# Mutating an antibody Fv against a BMC domain-containing protein

The target was a BMC domain-containing protein from Bacillota, possibly a single domain of it. Every structure and outcome here was predicted by computer, and none was measured in a laboratory.

Target sequence: MLNCELIHNPSPGSLQILKRKIHDRELAAYLETHRVEAVGLIQGQLAKILVAADIAEKVANVMVTEIAGSCPQHITMIAVFGSTSAVKVAIEAVQKRG

Starting design: VH: EVQLVESGGGLVQPGRSLKLSCLASGSTFGNYVMKWIRQAPGKGLEWVASIESDGDNTYYADTVKGRFTISRDNARNTLYLQMTSLRSEDTALYYCAAEKISSRLPYNIFWGPGTVVTVSS VL: EIVLTQSPTTMAASPGEKVTLNCLASSSVSVITWYQQKSGASPKLWIYGTSKLASGVPNRFSGSGSGTSYSLAISSMEAEDVATYYCLHMSSTGSWTFGAGTKLELK

Predicted starting complex, target first:
């Protein structure tokens, strides 16, 4: 089961929390210099998360990265960045898969 | 990559209005944050306005707030700048710029050749 | 609002000379971007992320700095480097601020 959440027009505080948990240096630099329109958060088992990341990148113009953190039992989270419409399309496609 | 062509520049009197257009081709327009940047004769670059990829939010330099409106028509692949209450200080070459949203390429920004606006009595 | 002050306003260098162009921010910033503009042309992205060269930029260019003080350096001046160089602060709130530019000329 995948948990999906959408943040539209993320607040400065929520972005700071996200930035601390992103190890992709290129994306972190992007977030320091660009307005973030939307963030999709997808959490679940690693195997399902890898499939979700692949689906998201194939169906929409988004950037995908892992959100670092301690997760028991191979639970992990990815963030999906893009326009509000692109992030919604990515999340809907991921949810349709189940 | 995206190709940009600005139009609508010209000579106008102070206090009048002018609408600039920027036509995009060669890529999906809705994947880009669009911007207007201007350059007065012999002067440096000045950011004027930006609009998000689907038009939800717009941002303006203080020098143009309340006078200029940026908009986009993604169906027509066109960016606009409606300028009102024009002043001599608005005289400049106006560039259209496109930045691909969600690109991992380093600041993937494309510029048009610009359109000249002259505000003079 | 961030103000970027570039110095010198104009600089001339002979072929082979080392060139350093400075950009001073009115308050601390995390990243500075540099643009090159040749006469009659649209600006080109030159350095991003403070120190990374854009595609096609010769390795004789470098960028550095932190806090309020940033620079663009050319290890060995070439005729093709004649241009105006602008530093740029891109805010995560969506606004852009350019410096006034440094015009680099051949001596």
């Amino acid at each position: 089961m995948l948990n999906c959440e959408l943040i539209h027009n993320p607040s400065p505080g929520s972005l700071q929390i996200l930035k601390r948990k992103i190890h992709d240096r290129e994306l972190a630099a992007y977030l320091e210099t660009h307005r973030v329109e939307a963030v999709g958060l997808i959490q679940g088992q690693l195997a399902k998360i890898l499939v979700a990341a692949d689906i998201a990148e194939k169906v929409a113009n988004v950037m995908v990265t892992e959100i670092a953190g301690s997760c028991p039992q191979h639970i992990t989270m990815i963030a999906v960045f893009g326009s509000t419409s692109a992030v919604k399309v990515a999340i809907e496609a991921v949810q349709k898969r189940g | 990559e995206v190709q940009l062509v600005e139009s609508g520049g010209g000579l106008v009197q102070p206090g009048r209005s002018l609408k600039l257009s920027c036509l995009a081709s060669g890529s999906t327009f809705g994947n880009y944050v669009m911007k207007w940047i201007r350059q007065a004769p012999g002067k440096g670059l000045e950011w004027v306005a930006s609009i998000e990829s689907d038009g939800d939010n717009t941002y303006y330099a203080d020098t143009v707030k309340g006078r200029f409106t940026i908009s986009r028509d993604n169906a027509r692949n066109t960016l606009y700048l409606q300028m009102t209450s024009l002043r001599s200080e608005d005289t400049a070459l106006y560039y259209c710029a496109a930045e691909k949203i969600s690109s991992r390429l380093p600041y993937n920004i494309f510029w048009g050749p610009g359109t000249v606006v002259t505000v003079s009595s | 609002e961030i103000v970027l002050t570039q110095s010198p306003t104009t600089m001339a260098a002979s072929p082979g000379e080392k060139v350093t162009l400075n950009c001073l921010a009115s308050s601390s910033v995390s990243v500075i971007t540099w643009y090159q503009q040749k006469s009659g042309a649209s600006p080109k992205l030159w350095i991003y992320g403070t120190s990374k060269l854009a595609s096609g930029v010769p390795n004789r260019f470098s960028g550095s700095g932190s806090g309020t003080s940033y620079s663009l350096a050319i290890s060995s001046m070439e005729a093709e480097d004649v241009a105006t160089y602008y530093c740029l602060h891109m805010s995560s709130t969506g606004s852009w601020t350019f410096g006034a530019g440094t015009k680099l000329e051949l001596k």

H: and L: mark the antibody's heavy and light chains, and unprefixed residues belong to the target. Numbering is sequential along each chain and follows no antibody scheme.

The starting design leaned mostly on its heavy chain. CDR-H2 faced target Asn9, Arg35 and Glu37, with H:Glu52 forming a salt bridge to Arg35 while lying near the like-charged Glu37. CDR-H3 lay along Asn61 to Val64 and also reached Asp24, Thr33, His34 and Phe81 to Ser83. From the light chain, L:Val31 and L:Met90 rested on Thr33.

Mutant 1 changed H:asparagine 57 to glutamine and H:serine 102 to threonine. The asparagine had hydrogen-bonded to Asn9, and the serine to the backbones of Asn61 and Phe81. Predicted affinity stayed about level, and the starting design remained the baseline. Both new residues made only faint contact, and H:Ile101 lost its backbone bond to Asn61. The contacts did not explain why these losses cost so little.

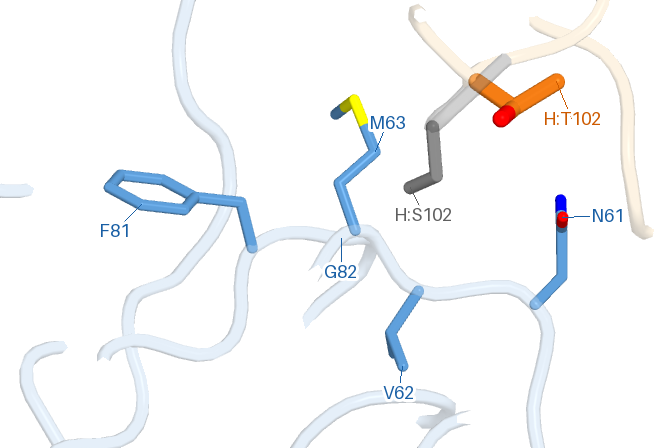
H:serine 102 to threonine near target Asn61 to Met63, Phe81 and Gly82, with the old side chain gray, the new one orange and target residues blue. Only one of the repeated predictions is pictured each time, with dashes for its possible hydrogen bonds; only those that persist from model to model count as bonds in the text.

Mutant 2 changed H:serine 103 to asparagine and L:serine 91 to glutamate. The first serine had grazed Met63, the second Glu32 to Arg35. The pair was predicted to bind worse and was dropped. Contacts remained marginal and offered no clear cause, although a new negative charge near Glu32 may have been unfavorable.

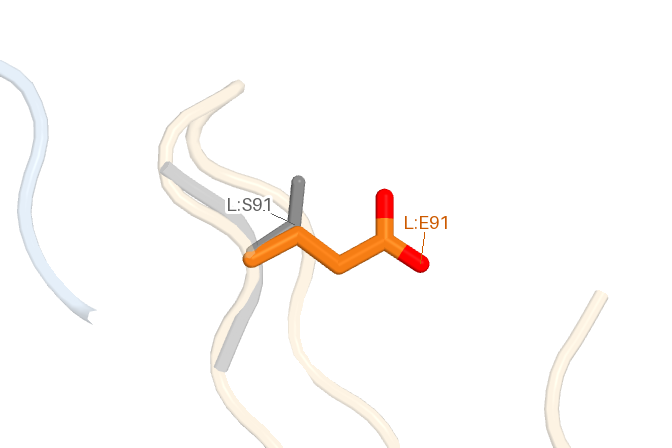
L:serine 91 to glutamate, with no target residue near enough to draw.

Mutant 3 changed H:arginine 104 to tyrosine and L:serine 92 to aspartate. The arginine had paired with Asp24, lain against Met63 and bonded to the Val64 backbone, while the serine had skimmed Leu31 to Arg35. Predicted affinity fell sharply, so the baseline stood. The model could not place this antibody reliably, leaving its contacts unknown. Removing a positive charge and adding a negative one beside acidic target residues plausibly contributed.

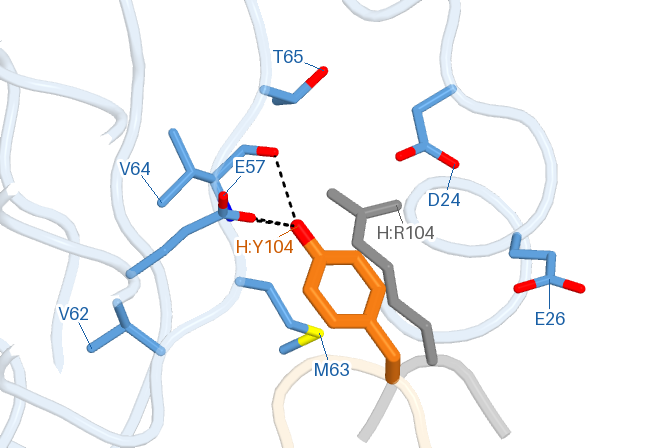
H:arginine 104 to tyrosine, with target Asp24, Glu26, Glu57 and Val62 to Thr65.

Mutant 4 changed H:serine 53 to threonine and H:tyrosine 59 to aspartate. The serine had hydrogen-bonded to Glu37, and the tyrosine to Arg35. Predicted affinity rose, and this became the baseline. H:Thr53 kept the bonds and added packing against Glu37, H:Asp59 formed a salt bridge with Arg35, and the backbones of L:Ser92 and L:Thr93 also bonded to Arg35. The extra methyl group, the charge pairing or both could have accounted for the gain.

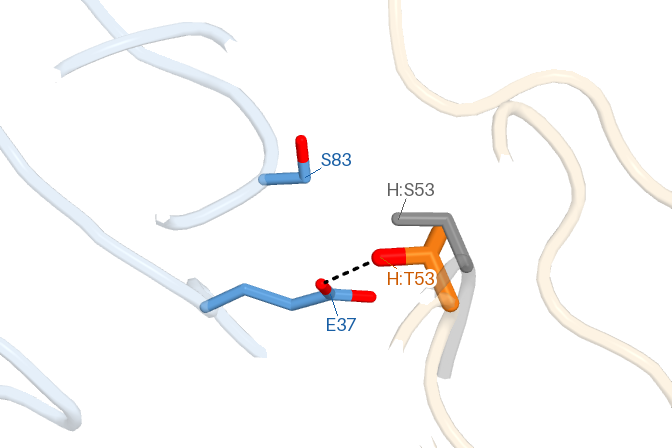
H:serine 53 to threonine beside target Glu37 and Ser83.

Mutant 5 changed only H:glutamate 52 to aspartate. The glutamate had pressed against both Arg35, its salt-bridge partner, and Glu37. The mutant outperformed the baseline in silico and replaced it. H:Asp52 kept the bridge and stayed near Glu37 but no longer pressed on Arg35. Elsewhere, H:Asp59 and L:Thr93 lost their links to Arg35, and H:Arg104 its bond to Val64. A shorter acid may have fitted more comfortably, though the contacts alone did not explain the improvement.

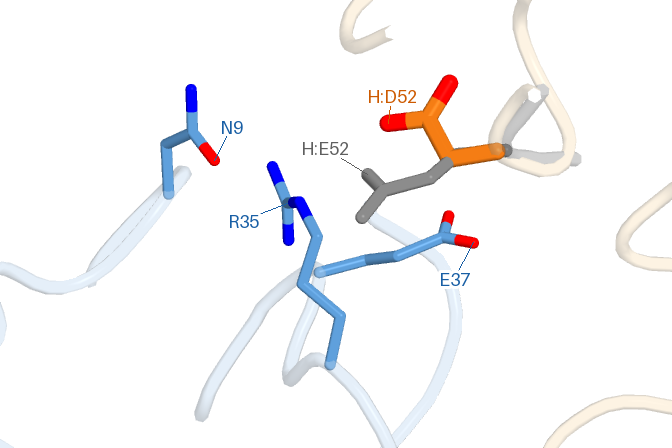
H:glutamate 52 to aspartate among target Asn9, Arg35 and Glu37.

Mutant 6 changed H:aspartate 56 to phenylalanine and H:asparagine 57 to leucine. In the baseline, the aspartate hydrogen-bonded to His8, and the asparagine to Asn9 and Arg35. The combination was predicted to be harmful and was discarded. The new side chains touched the same partners without hydrogen bonds. Although H:Asp59 and L:Thr93 regained their links to Arg35, covering polar groups with hydrophobic ones probably cost more.

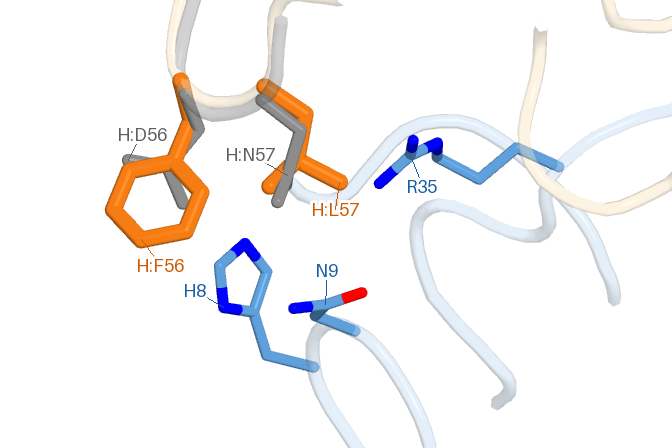
H:aspartate 56 to phenylalanine and H:asparagine 57 to leucine, facing target His8, Asn9 and Arg35.

Mutant 7 changed H:glutamate 99 to methionine and H:arginine 104 to phenylalanine. The glutamate had hydrogen-bonded to His34, and in this baseline the arginine paired with target Glu57. Predicted affinity decreased, and neither mutation was kept. H:Met99 merely rested on His34, H:Phe104 lay against Glu26, and L:Met90 lost contact with His34. Nonpolar packing seemed a poor substitute for the polar interactions, though the two mutations could not be judged separately.

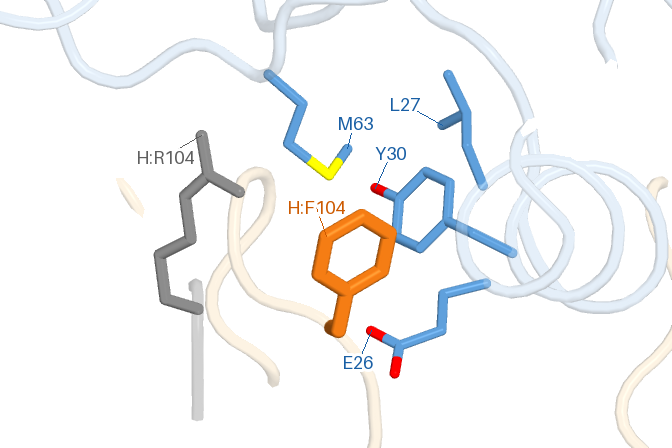
H:arginine 104 to phenylalanine near target Glu26, Leu27, Tyr30 and Met63, with the old binder overlaid on the new pose.

Mutant 8 changed H:isoleucine 101 to serine and L:methionine 90 to asparagine. The isoleucine had leaned on Glu37, and the methionine on Thr33 and His34. This mutant underperformed in silico and was set aside. H:Ser101 retained the backbone bond to Asn61 but lost the Glu37 contact, while L:Asn90 held only Thr33. The smaller, polar side chains probably filled the interface less well.

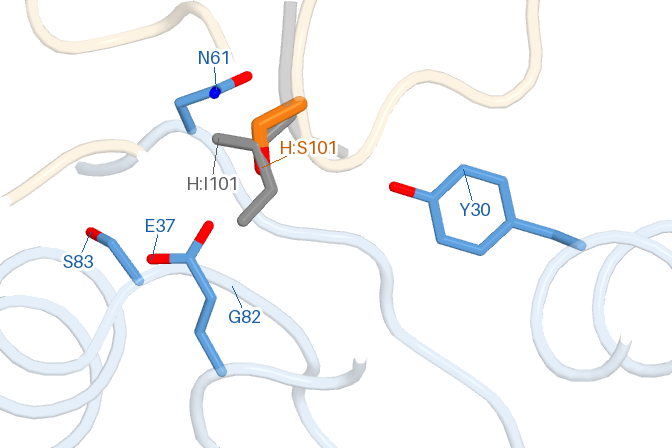
H:isoleucine 101 to serine, with target Tyr30, Glu37, Asn61, Gly82 and Ser83.

Mutant 9 changed H:arginine 104 to glycine and L:serine 92 to isoleucine. The arginine had bridged to Glu57, and the serine had sat against Glu32. Predicted affinity fell, leaving the baseline in place. H:Gly104 made no lasting contact, L:Ile92 still met Glu32, and H:Asp56 lost its bond to His8. Losing the salt bridge was a likely cause, and glycine may also have loosened the loop.

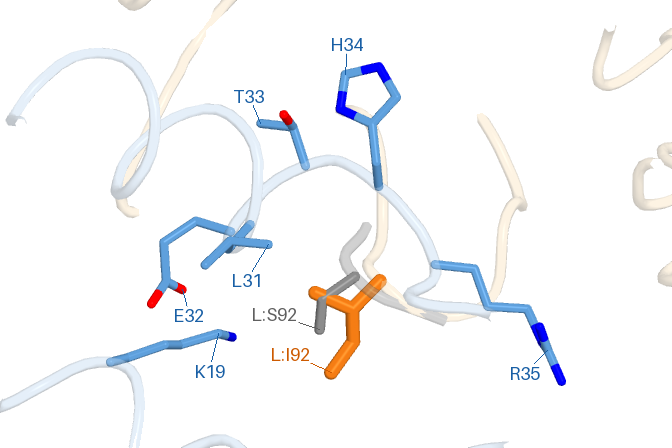
L:serine 92 to isoleucine beside target Lys19 and Leu31 to Arg35.

Mutant 10 changed H:serine 102 to arginine and H:serine 103 to aspartate. H:Ser102 had nestled against Val62 and Met63 with its backbone bonded to Tyr30, whereas H:Ser103 had only brushed Met63. The mutant was predicted to bind worse and went no further. H:Arg102 scarcely reached Asn61, and H:Asp103 had no stable partner. Arginine was probably too large for the space serine had occupied.

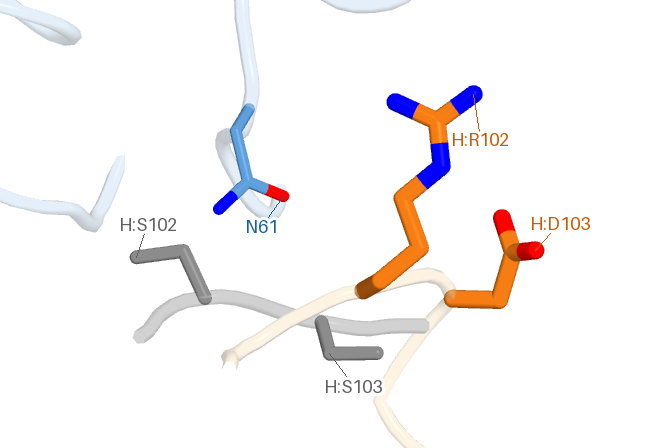
H:serine 102 to arginine and H:serine 103 to aspartate near target Asn61, with the old binder overlaid on the new pose.

Mutant 11 changed H:tyrosine 107 to leucine and L:serine 92 to methionine. The tyrosine had hydrogen-bonded to Thr33 and lain against His34, and the serine had touched Glu32. The pair was predicted to be harmless but brought no clear gain and was not adopted. H:Leu107 only grazed His34, while L:Met92 stayed on Glu32. The tyrosine's contacts may have been dispensable, unless the methionine compensated.

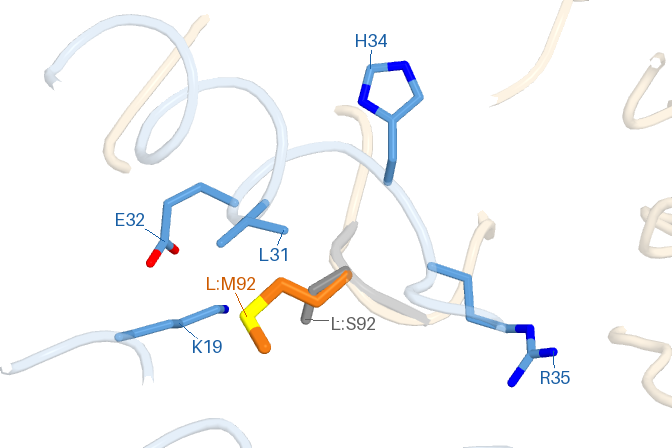
L:serine 92 to methionine, with target Lys19, Leu31, Glu32, His34 and Arg35.

Mutant 12 changed H:asparagine 57 to serine and L:lysine 52 to threonine. The asparagine had bonded to Asn9 and Arg35, and the lysine had formed a salt bridge with Glu26. Predicted affinity hardly moved, so the baseline was retained. H:Ser57 just brushed Arg35, L:Thr52 had no consistent contact, and H:Arg104 regained its bond to Val64. The lost interactions were perhaps worth little, as is common when water competes for polar groups.

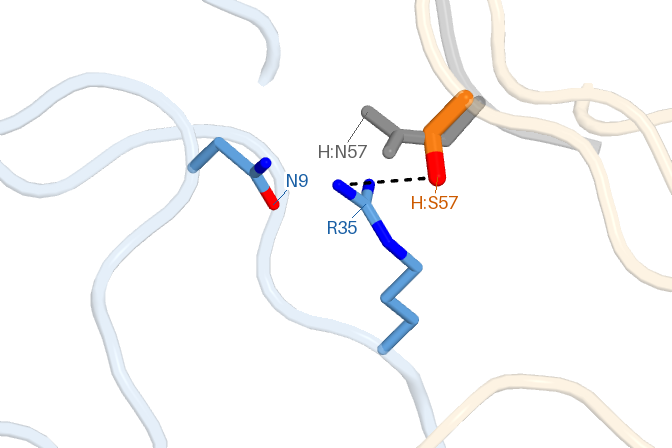
H:asparagine 57 to serine near target Asn9 and Arg35.

Mutant 13 changed H:isoleucine 101 to glutamate and L:serine 91 to lysine. The isoleucine had rested on Glu37, and the serine had lightly touched Glu32 to His34. Predicted affinity decreased, and both mutations were dropped. H:Glu101 kept the backbone bond to Asn61 and fitted against Glu37, Gly82 and Ser83, while L:Lys91 stayed peripheral. Repulsion between the new glutamate and Glu37 probably outweighed the added packing.

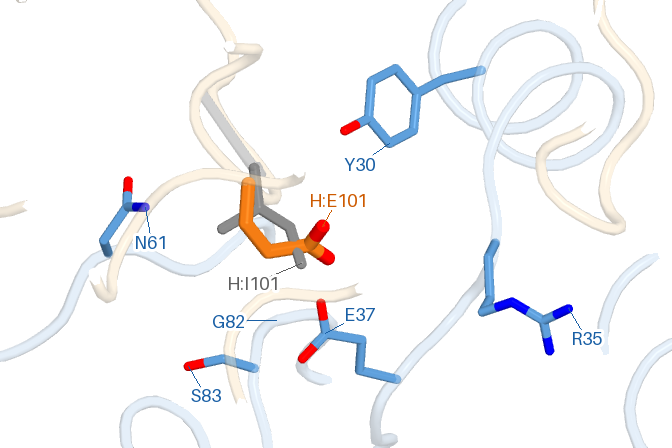
H:isoleucine 101 to glutamate among target Tyr30, Arg35, Glu37, Asn61, Gly82 and Ser83.

Mutant 14 changed H:aspartate 54 to glutamate and H:asparagine 57 to glutamine. The aspartate had sat near the like-charged Glu37, and the asparagine had bonded to Asn9 and Arg35. Predicted affinity increased, making this the new baseline. H:Glu54 hydrogen-bonded to the backbone and side chain of Ser85, while H:Gln57 lay against Asn9 and Arg35. H:Asp59 recovered its salt bridge, H:Ile101 its Gly82 contact and H:Arg104 its Val64 bond. The longer acid plausibly escaped Glu37 and reached a better partner, although neither mutation was tested alone.

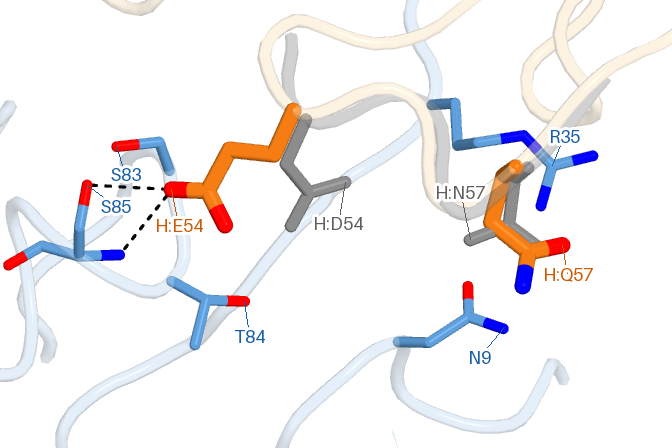
H:aspartate 54 to glutamate and H:asparagine 57 to glutamine, with target Asn9, Arg35 and Ser83 to Ser85.

Mutant 15 changed L:serine 91 to arginine and L:serine 92 to isoleucine. The first serine had skimmed Glu32 to His34, and the second had rested on Glu32. The mutant underperformed in silico and was not kept. L:Arg91 only grazed Thr33, while L:Ile92 spread across Glu32 to His34 and bonded backbone to backbone with Arg35. L:Met90 lost His34, so the added bulk may have disturbed the loop, but the contacts gave no clear explanation.

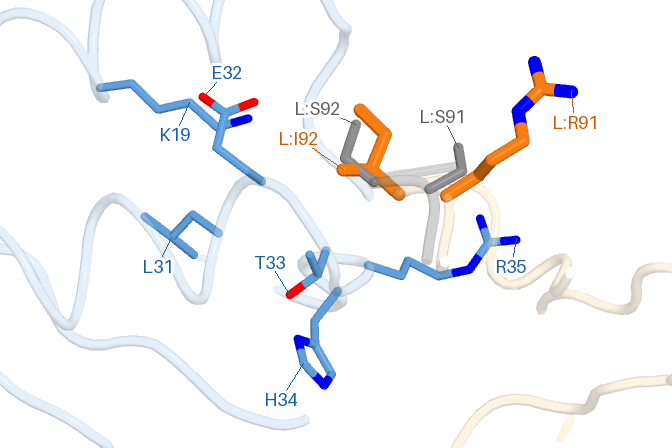
L:serine 91 to arginine and L:serine 92 to isoleucine beside target Lys19 and Leu31 to Arg35.

The best design overall was mutant 14, which was predicted to bind far better than the start. It carried H:Asp52, H:Thr53, H:Glu54, H:Gln57 and H:Asp59, all in CDR-H2.

Final design: VH: EVQLVESGGGLVQPGRSLKLSCLASGSTFGNYVMKWIRQAPGKGLEWVASIDTEGDQTDYADTVKGRFTISRDNARNTLYLQMTSLRSEDTALYYCAAEKISSRLPYNIFWGPGTVVTVSS VL: EIVLTQSPTTMAASPGEKVTLNCLASSSVSVITWYQQKSGASPKLWIYGTSKLASGVPNRFSGSGSGTSYSLAISSMEAEDVATYYCLHMSSTGSWTFGAGTKLELK

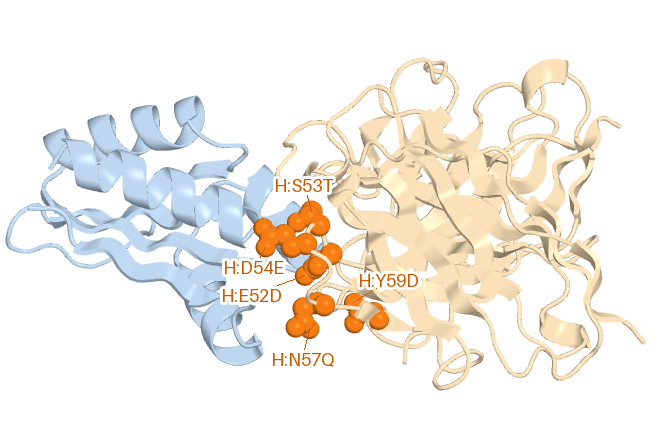
The final complex, with the target pale blue, the binder pale orange and side chains that differ from the start as orange spheres.

Against this target, the predictions favored a polar CDR-H2 with side-chain lengths matched to the surface around Arg35 and Glu37. That meant a short acid at H:52, threonine at H:53 to bond with Glu37, a longer acid at H:54 to reach Ser85, and aspartate at H:59 to pair with Arg35. H:Asp56 supplied a hydrogen bond to His8, and H:57 accepted several polar residues.

In CDR-H3, they favored the original chemistry: glutamate at H:99 for His34, a sizeable nonpolar residue at H:101, a small one at H:102, and arginine at H:104 facing Asp24 or Glu57. On the light chain, L:Met90 covered Thr33 and His34. Predicted affinity fell in mutants that removed H:Arg104, put an acid at H:101, made H:56 and H:57 hydrophobic or placed a charge at L:91. These looked like the changes to avoid, although each came in a double mutant, so its individual cost remained an inference.